Interviewer: What surface does this nanobody cover on its target, a TIGR01244 family protein from Sphingomonadales?

The target sequence is: MTICKHLSPNLAVRPQLGPAEIGELAAQGFKGIINARPDDEEPGQPKSSELEAEANRHGLAYTHIPVIPGQATPDDGIRFAEALRQCDGKVISFCRSGARAASLWELAGKPQ

The starting nanobody, numbered sequentially along its chain, is: EVQLVESGGGLVQPGGSLRLSCAASGGTFSDSPMGWFRQAPGKEREFVAAILVSLDVTAYADSVKGRFTISADNSKNTAYLQMNSLKPEDTAVYYCAKRRYGGTDDWGQGTLVTVSS

This is the structural model for those sequences.
């Protein structure tokens, strides 16, 4: 069951993803992943380093912009915009629920 | 780890309505997708509807669009499937599912819906 929210033609946001899903995202044409979730927010949460290693195995760009809920900064938005610009194609971003990832997109000025 | 209990199935005439419920309990709760699948006799299990409450997104199979509505009550950890204008081809065992990290789904035991005159 795959469900995400498309914020632009080149950006979707979703809840936490696992390593096994990264190959599926690559097959769907995604070129990059932005993880907005700090490590260790809950038991069983995949570590960013594990997800990054799997993304690299599939040739996906990977950026970790950890945001504590309600505490995104303008610098986080700048990093988000830069990560999007560096990907020539579709990007998927996530946190626990997807809401922080959507907030970073808004702080970045809603880039395409 | 998450336990899903479906209810609301039964026998209904064509054109009728049913409302299915899926109560989730146990395990660590997260803001993950919840959904409904169905399996008719002799057929593979097929997607019906899904909801992602945190982002206010729903998705439906083409065969049920306009007739079925998925919703959720986060305070009760319950998803609902309102099924209107039921047809004989909607006859199936309906399963609730909740996505775990890494692509594994938790499944309920299923509730039978029979649409027959």
């Amino acid at each position: 069951m795959t469900i995400c929210k498309h914020l632009s033609p080149n950006l979707a946001v979703r809840p936490q993803l696992g390593p096994a899903e990264i190959g599926e995202l690559a097959a769907q044409g995604f070129k990059g992943i932005i993880n907005a979730r700090p490590d260790d927010e809950e038991p069983g949460q995949p570590k960013s380093s594990e997800l990054e290693a799997e993304a690299n195995r599939h040739g996906l760009a990977y950026t970790h912009i950890p945001v504590i809920p309600g505490q995104a900064t303008p610098d986080d938005g700048i990093r988000f915009a830069e990560a999007l610009r560096q990907c020539d194609g579709k990007v998927i971003s996530f946190c626990r629920s997807g809401a922080r990832a959507a907030s970073l997109w808004e702080l970045a000025g809603k880039p395409q | 780890e998450v336990q899903l209990v479906e209810s609301g199935g039964g026998l209904v005439q064509p054109g009728g309505s049913l409302r299915l419920s899926c109560a989730a309990s146990g395990g660590t709760f997260s803001d993950s997708p919840m959904g409904w699948f169905r399996q008719a006799p002799g057929k593979e299990r097929e997607f019906v509807a899904a909801i992602l409450v945190s982002l206010d997104v729903t998705a439906y199979a083409d065969s049920v669009k306009g007739r079925f509505t998925i919703s959720a009550d986060n305070s009760k950890n319950t998803a609902y499937l309102q099924m209107n204008s039921l047809k004989p081809e909607d006859t199936a065992v309906y399963y609730c599912a909740k996505r775990r990290y890494g692509g594994t789904d938790d499944w309920g035991q299923g509730t039978l819906v029979t649409v027959s005159s």

Designer: It covers a largely nonpolar patch around target I3, V13 and P15, the neighboring loop at S97, and an acidic flank that includes E21 and E42. The binder's CDR2 lays L52, L55 and V57 on the patch, while R99 and Y101 of CDR3 meet the flank. All structures and binding changes here are computed predictions, not observations.

Interviewer: What does L52F do to target engagement?

Designer: It is predicted to weaken it greatly. Binder L52 rests against target I3 and P15, and with phenylalanine there is no reliable bound arrangement. The rigid ring may be too bulky for that space. The starting design remains the parent sequence.

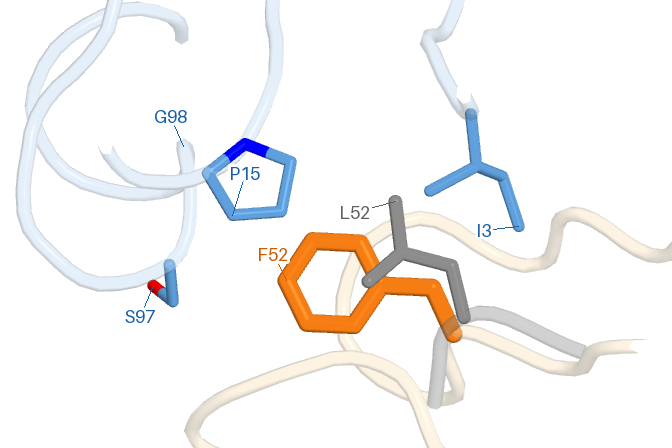
L52F, with the old side chain in gray, the new one in orange, and target I3, P15, S97 and G98 in blue. Only one of the repeated predictions is pictured each time, with dashes for its possible hydrogen bonds; only those that persist from model to model count as bonds in the text.

Interviewer: How does the G102R substitution alter the interaction?

Designer: The predicted interaction is enhanced. This CDR3 glycine only grazes target G18, A20 and E21, whereas arginine forms a salt bridge with target E50. Elsewhere, binder L55 gains contact with target R14 but loses its backbone hydrogen bond to K5, and binder P33 and F37 leave target M1. A positive side chain plausibly suits the acidic flank, though the bridge may not be the whole reason. G102R is carried forward.

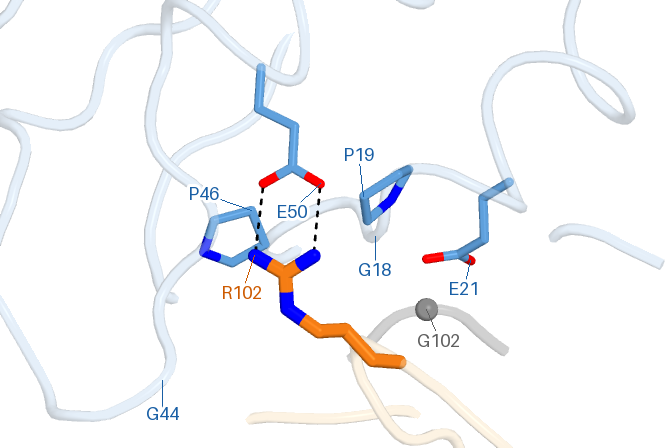
G102R, shown with target G18, E21, P46 and E50.

Interviewer: With S54I, is binding tightened or loosened?

Designer: Loosened, going by the prediction. Binder S54, in CDR2, hydrogen bonds to the backbone of target S97. Isoleucine still touches S97 but cannot make that bond, and binder L55 loses target R14. Its branched, nonpolar side chain may sit awkwardly against this loop. Serine stays.

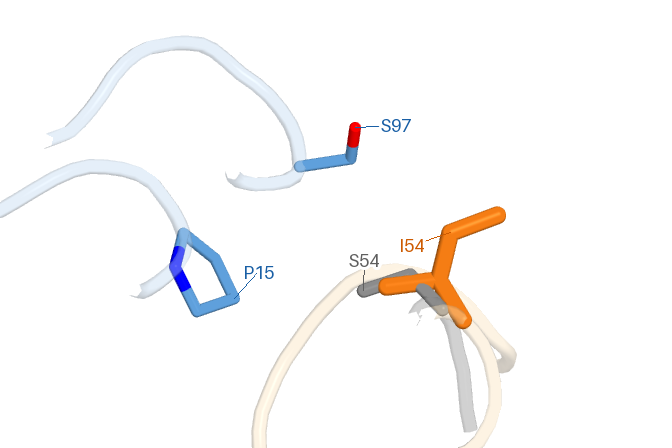
S54I, shown with target P15 and S97.

Interviewer: Is the S32Y design worse at binding than the parent sequence?

Designer: Yes, it is predicted to be worse. Binder S32, in CDR1, has no lasting contact, and tyrosine adds a hydrogen bond to target E42. However, binder Y101 no longer lies against target E42 and Q45, and binder S54 loses its packing against target S97. The new ring seems to disturb more than it contributes, and it is dropped.

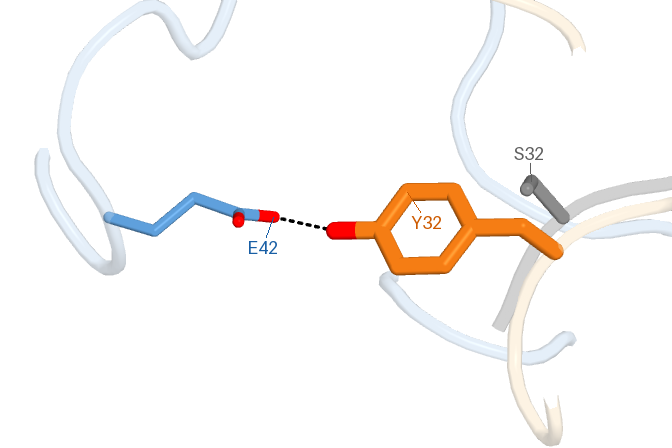
S32Y, shown with target E42.

Interviewer: Is the V57L design a poorer binder than the parent sequence?

Designer: Yes, far poorer in the prediction. Binder V57, in CDR2, lies along target I3, C4 and K5, and the leucine design has no dependable placement on the target. Leucine is only one carbon larger but branches farther from the backbone, so shape probably matters here. Valine is retained.

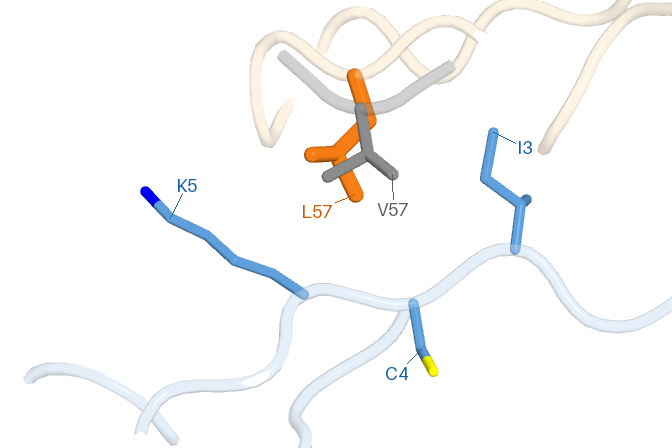
V57L, shown with target I3, C4 and K5.

Interviewer: Does Y101V give better affinity than the parent sequence has?

Designer: No, predicted affinity is about equal. Binder Y101 touches target Q16, E42, Q45 and P46 and hydrogen bonds to E42. Valine keeps only Q16 and P46, while binder R102 also settles against target P46. That suggests the ring and its hydroxyl are dispensable, or that their loss is offset. The parent sequence keeps tyrosine.

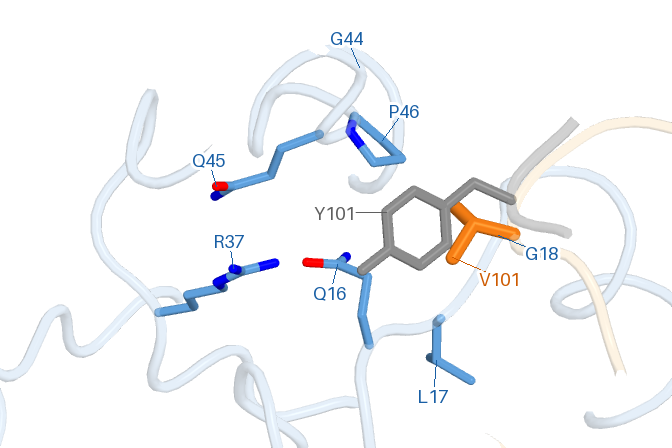
Y101V, shown with target Q16, R37, Q45 and P46.

Interviewer: With G102R in place, what is the consequence of L52F for engagement?

Designer: Much weaker engagement is predicted. Leucine's fit against target I3 and P15 again gives way to a complex that cannot be modelled with confidence. The change in CDR3 apparently does nothing to accommodate a ring in CDR2, so leucine stays.

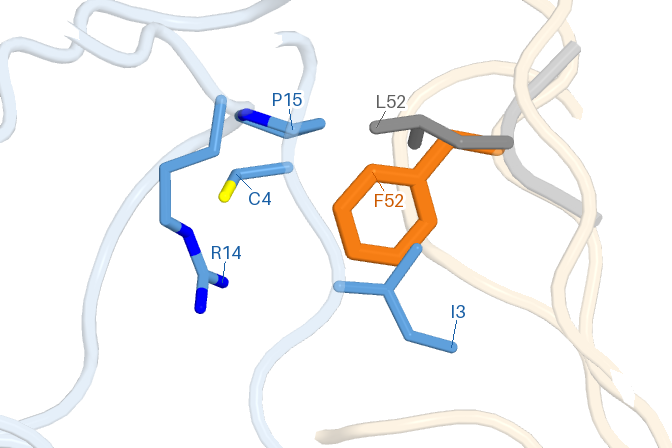
L52F, shown with target I3, C4, R14 and P15.

Interviewer: How does S54A alter the interaction?

Designer: It leaves the predicted interaction essentially unaltered. Alanine gives up the hydrogen bond and only brushes target S97. Binder P33 gains target P15, while binder L55 loses target R14. Losing that bond is therefore unlikely to explain the isoleucine result by itself. This substitution is not adopted.

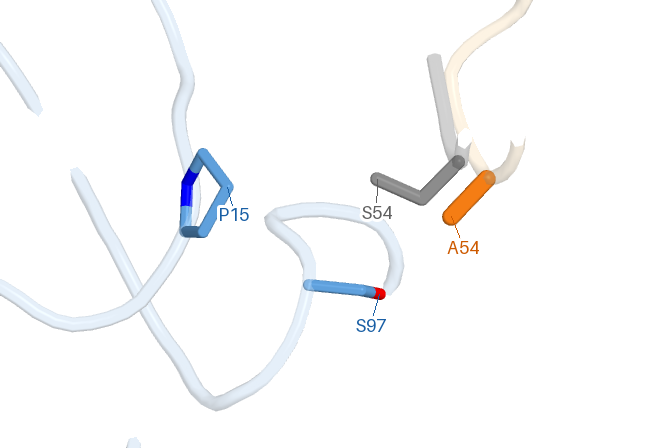
S54A, shown with target P15 and S97.

Interviewer: Does I51M tighten or loosen binding?

Designer: It tightens it, as modelled. Isoleucine and methionine at this CDR2 position both make only glancing contact with target I3, so direct contacts do not explain the gain. The neighboring binder L52 now reaches target C4, which may mean that the more flexible methionine lets the loop settle differently. I51M joins G102R in the parent sequence.

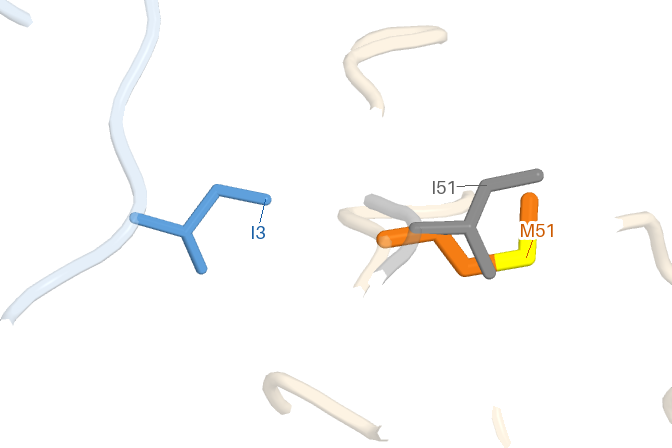
I51M, shown with target I3.

Interviewer: Is the L55R design worse at binding than that parent sequence?

Designer: Yes, it is expected to be far worse. Binder L55 nestles among target K5, V13, R14 and G98, and with arginine no convincing binding position emerges. Leucine can pack against the hydrocarbon parts of those residues, whereas arginine would probably push a positive charge into a snug site beside two others. It is not kept.

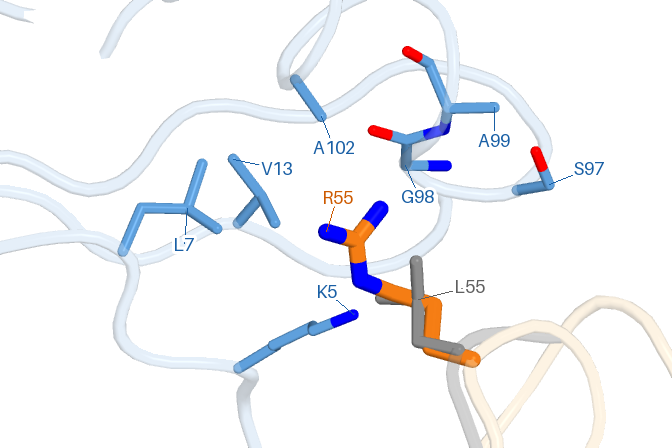
L55R laid onto the earlier design's pose, with target K5, V13, S97 and G98.

Interviewer: Does S54H make a poorer binder?

Designer: No, a roughly equivalent one by prediction. Histidine rests on target S97 without serine's hydrogen bond, and binder P33 picks up target P15. Since both alanine and the larger histidine are tolerated, isoleucine's trouble may be its branching close to the backbone. Serine remains in the parent sequence.

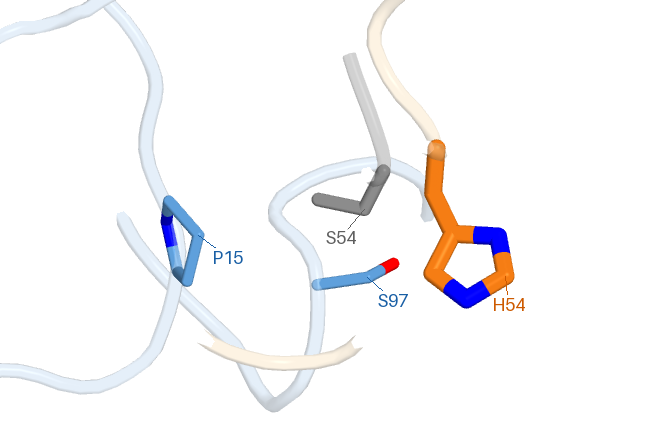
S54H, shown with target P15 and S97.

Interviewer: Does R102E give better affinity than the parent sequence has?

Designer: No, predicted affinity is far poorer. The salt bridge to target E50 disappears, and glutamate lies against target E21, close to E24 as well. Binder S54 and Y101 also lose packing against target S97 and E42, respectively. Repulsion between negative charges is the likely cause, and arginine stays.

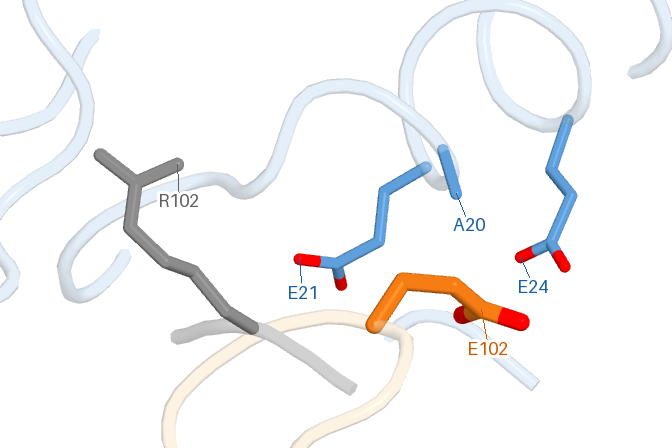
R102E, with the old binder laid onto the new pose beside target A20, E21 and E24.

Interviewer: What do you expect L52V to do to engagement?

Designer: The prediction is weaker engagement. Valine keeps target I3 and P15 but no longer reaches C4. Binder P33 gains target P15, but binder S54 and V57 lose packing against target S97 and K5, respectively. Valine seems to underfill a space that phenylalanine overfills, with a milder penalty. Leucine is retained.

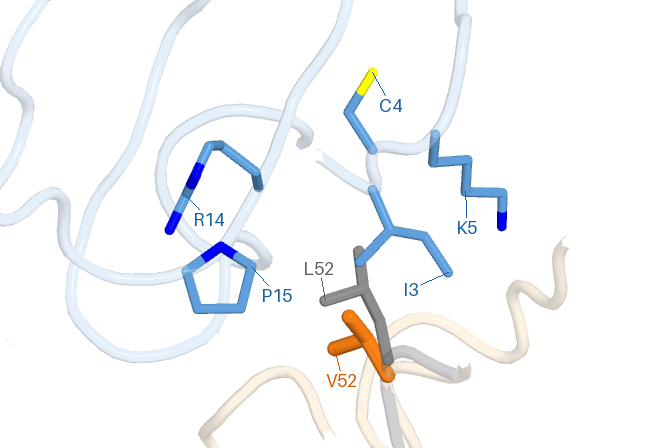
L52V, shown with target I3, C4, K5 and P15.

Interviewer: How does the L55E substitution change the interaction?

Designer: The computed interaction is greatly diminished. Of leucine's partners, target K5, V13, R14 and G98, glutamate keeps only K5. A negative charge might look attractive beside lysine and arginine, but both charges fare badly here, which points to nonpolar packing as this position's role. The parent sequence is unchanged.

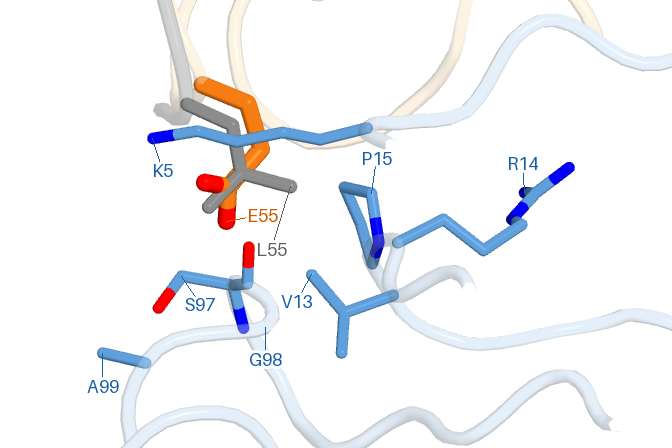
L55E, shown with target K5, V13, R14 and G98.

Interviewer: With I51M present, does V57L tighten or loosen binding?

Designer: It loosens it sharply, according to the prediction. Binder V57 touches target I3 and K5 in this parent sequence, and the leucine design again lacks a trustworthy bound structure. The preference for valine holds with either residue at binder position 51, so it stays.

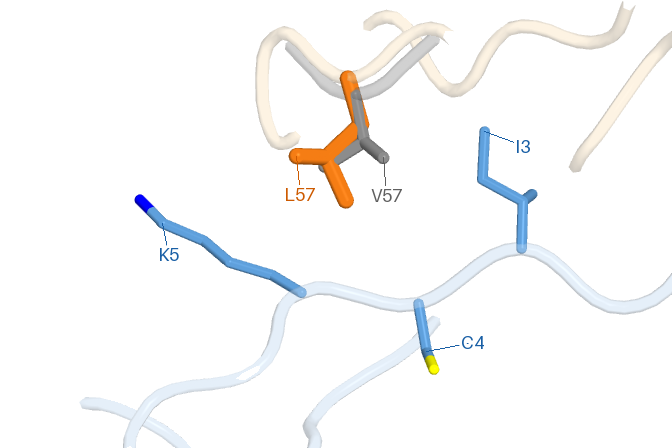
V57L, shown beside target I3, C4 and K5.

Interviewer: Is the R102N design worse at binding than the parent sequence?

Designer: No, they are predicted to be comparable. Asparagine loses the salt bridge to target E50, but its backbone hydrogen bonds to the backbone of target A20. A positive charge thus seems optional, as a neutral polar residue can engage this flank another way. Arginine is kept.

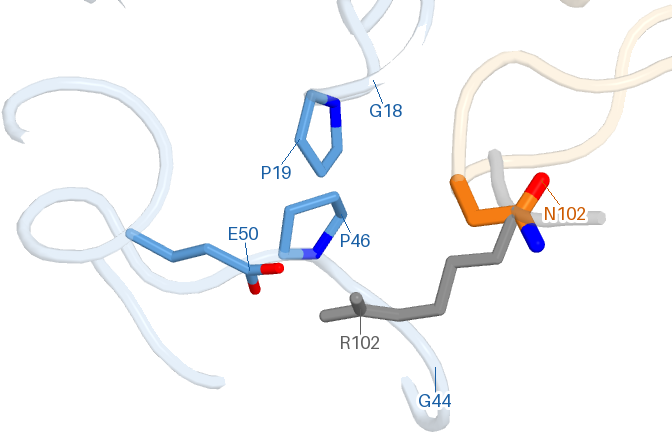
R102N, shown with target G18, P19, P46 and E50.

Interviewer: Which design comes out best overall?

Designer: The one carrying I51M+G102R. It is predicted to bind far better than the starting nanobody, with moderate confidence in the modelled interface.

Its sequence is: EVQLVESGGGLVQPGGSLRLSCAASGGTFSDSPMGWFRQAPGKEREFVAAMLVSLDVTAYADSVKGRFTISADNSKNTAYLQMNSLKPEDTAVYYCAKRRYRGTDDWGQGTLVTVSS

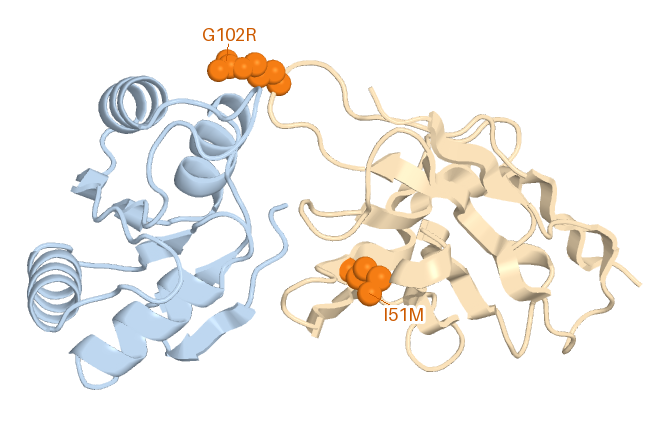
The whole final complex, with the target in pale blue, the binder in pale orange and the I51M+G102R side chains as orange spheres.

Interviewer: What does this target want from a binder?

Designer: The predictions favor closely fitted aliphatic side chains in CDR2: binder L52 against target I3, C4 and P15, binder L55 among target K5, V13, R14 and G98, and binder V57 along target I3 and K5. Methionine at binder position 51 helps, probably indirectly.

Around that core, they favor complementary or neutral polar groups. Arginine or asparagine suits binder position 102. Binder R99 pairs with target E21 and E24, and binder D31 with target R96, though no substitution tests either. There is more freedom at binder position 54, which accepts serine, alanine or histidine, and at 101, which accepts tyrosine or valine.

On the binder, the predictions argue most strongly against phenylalanine at 52, either charge at 55, leucine at 57 and glutamate at 102, and less strongly against valine at 52, isoleucine at 54 and tyrosine at 32.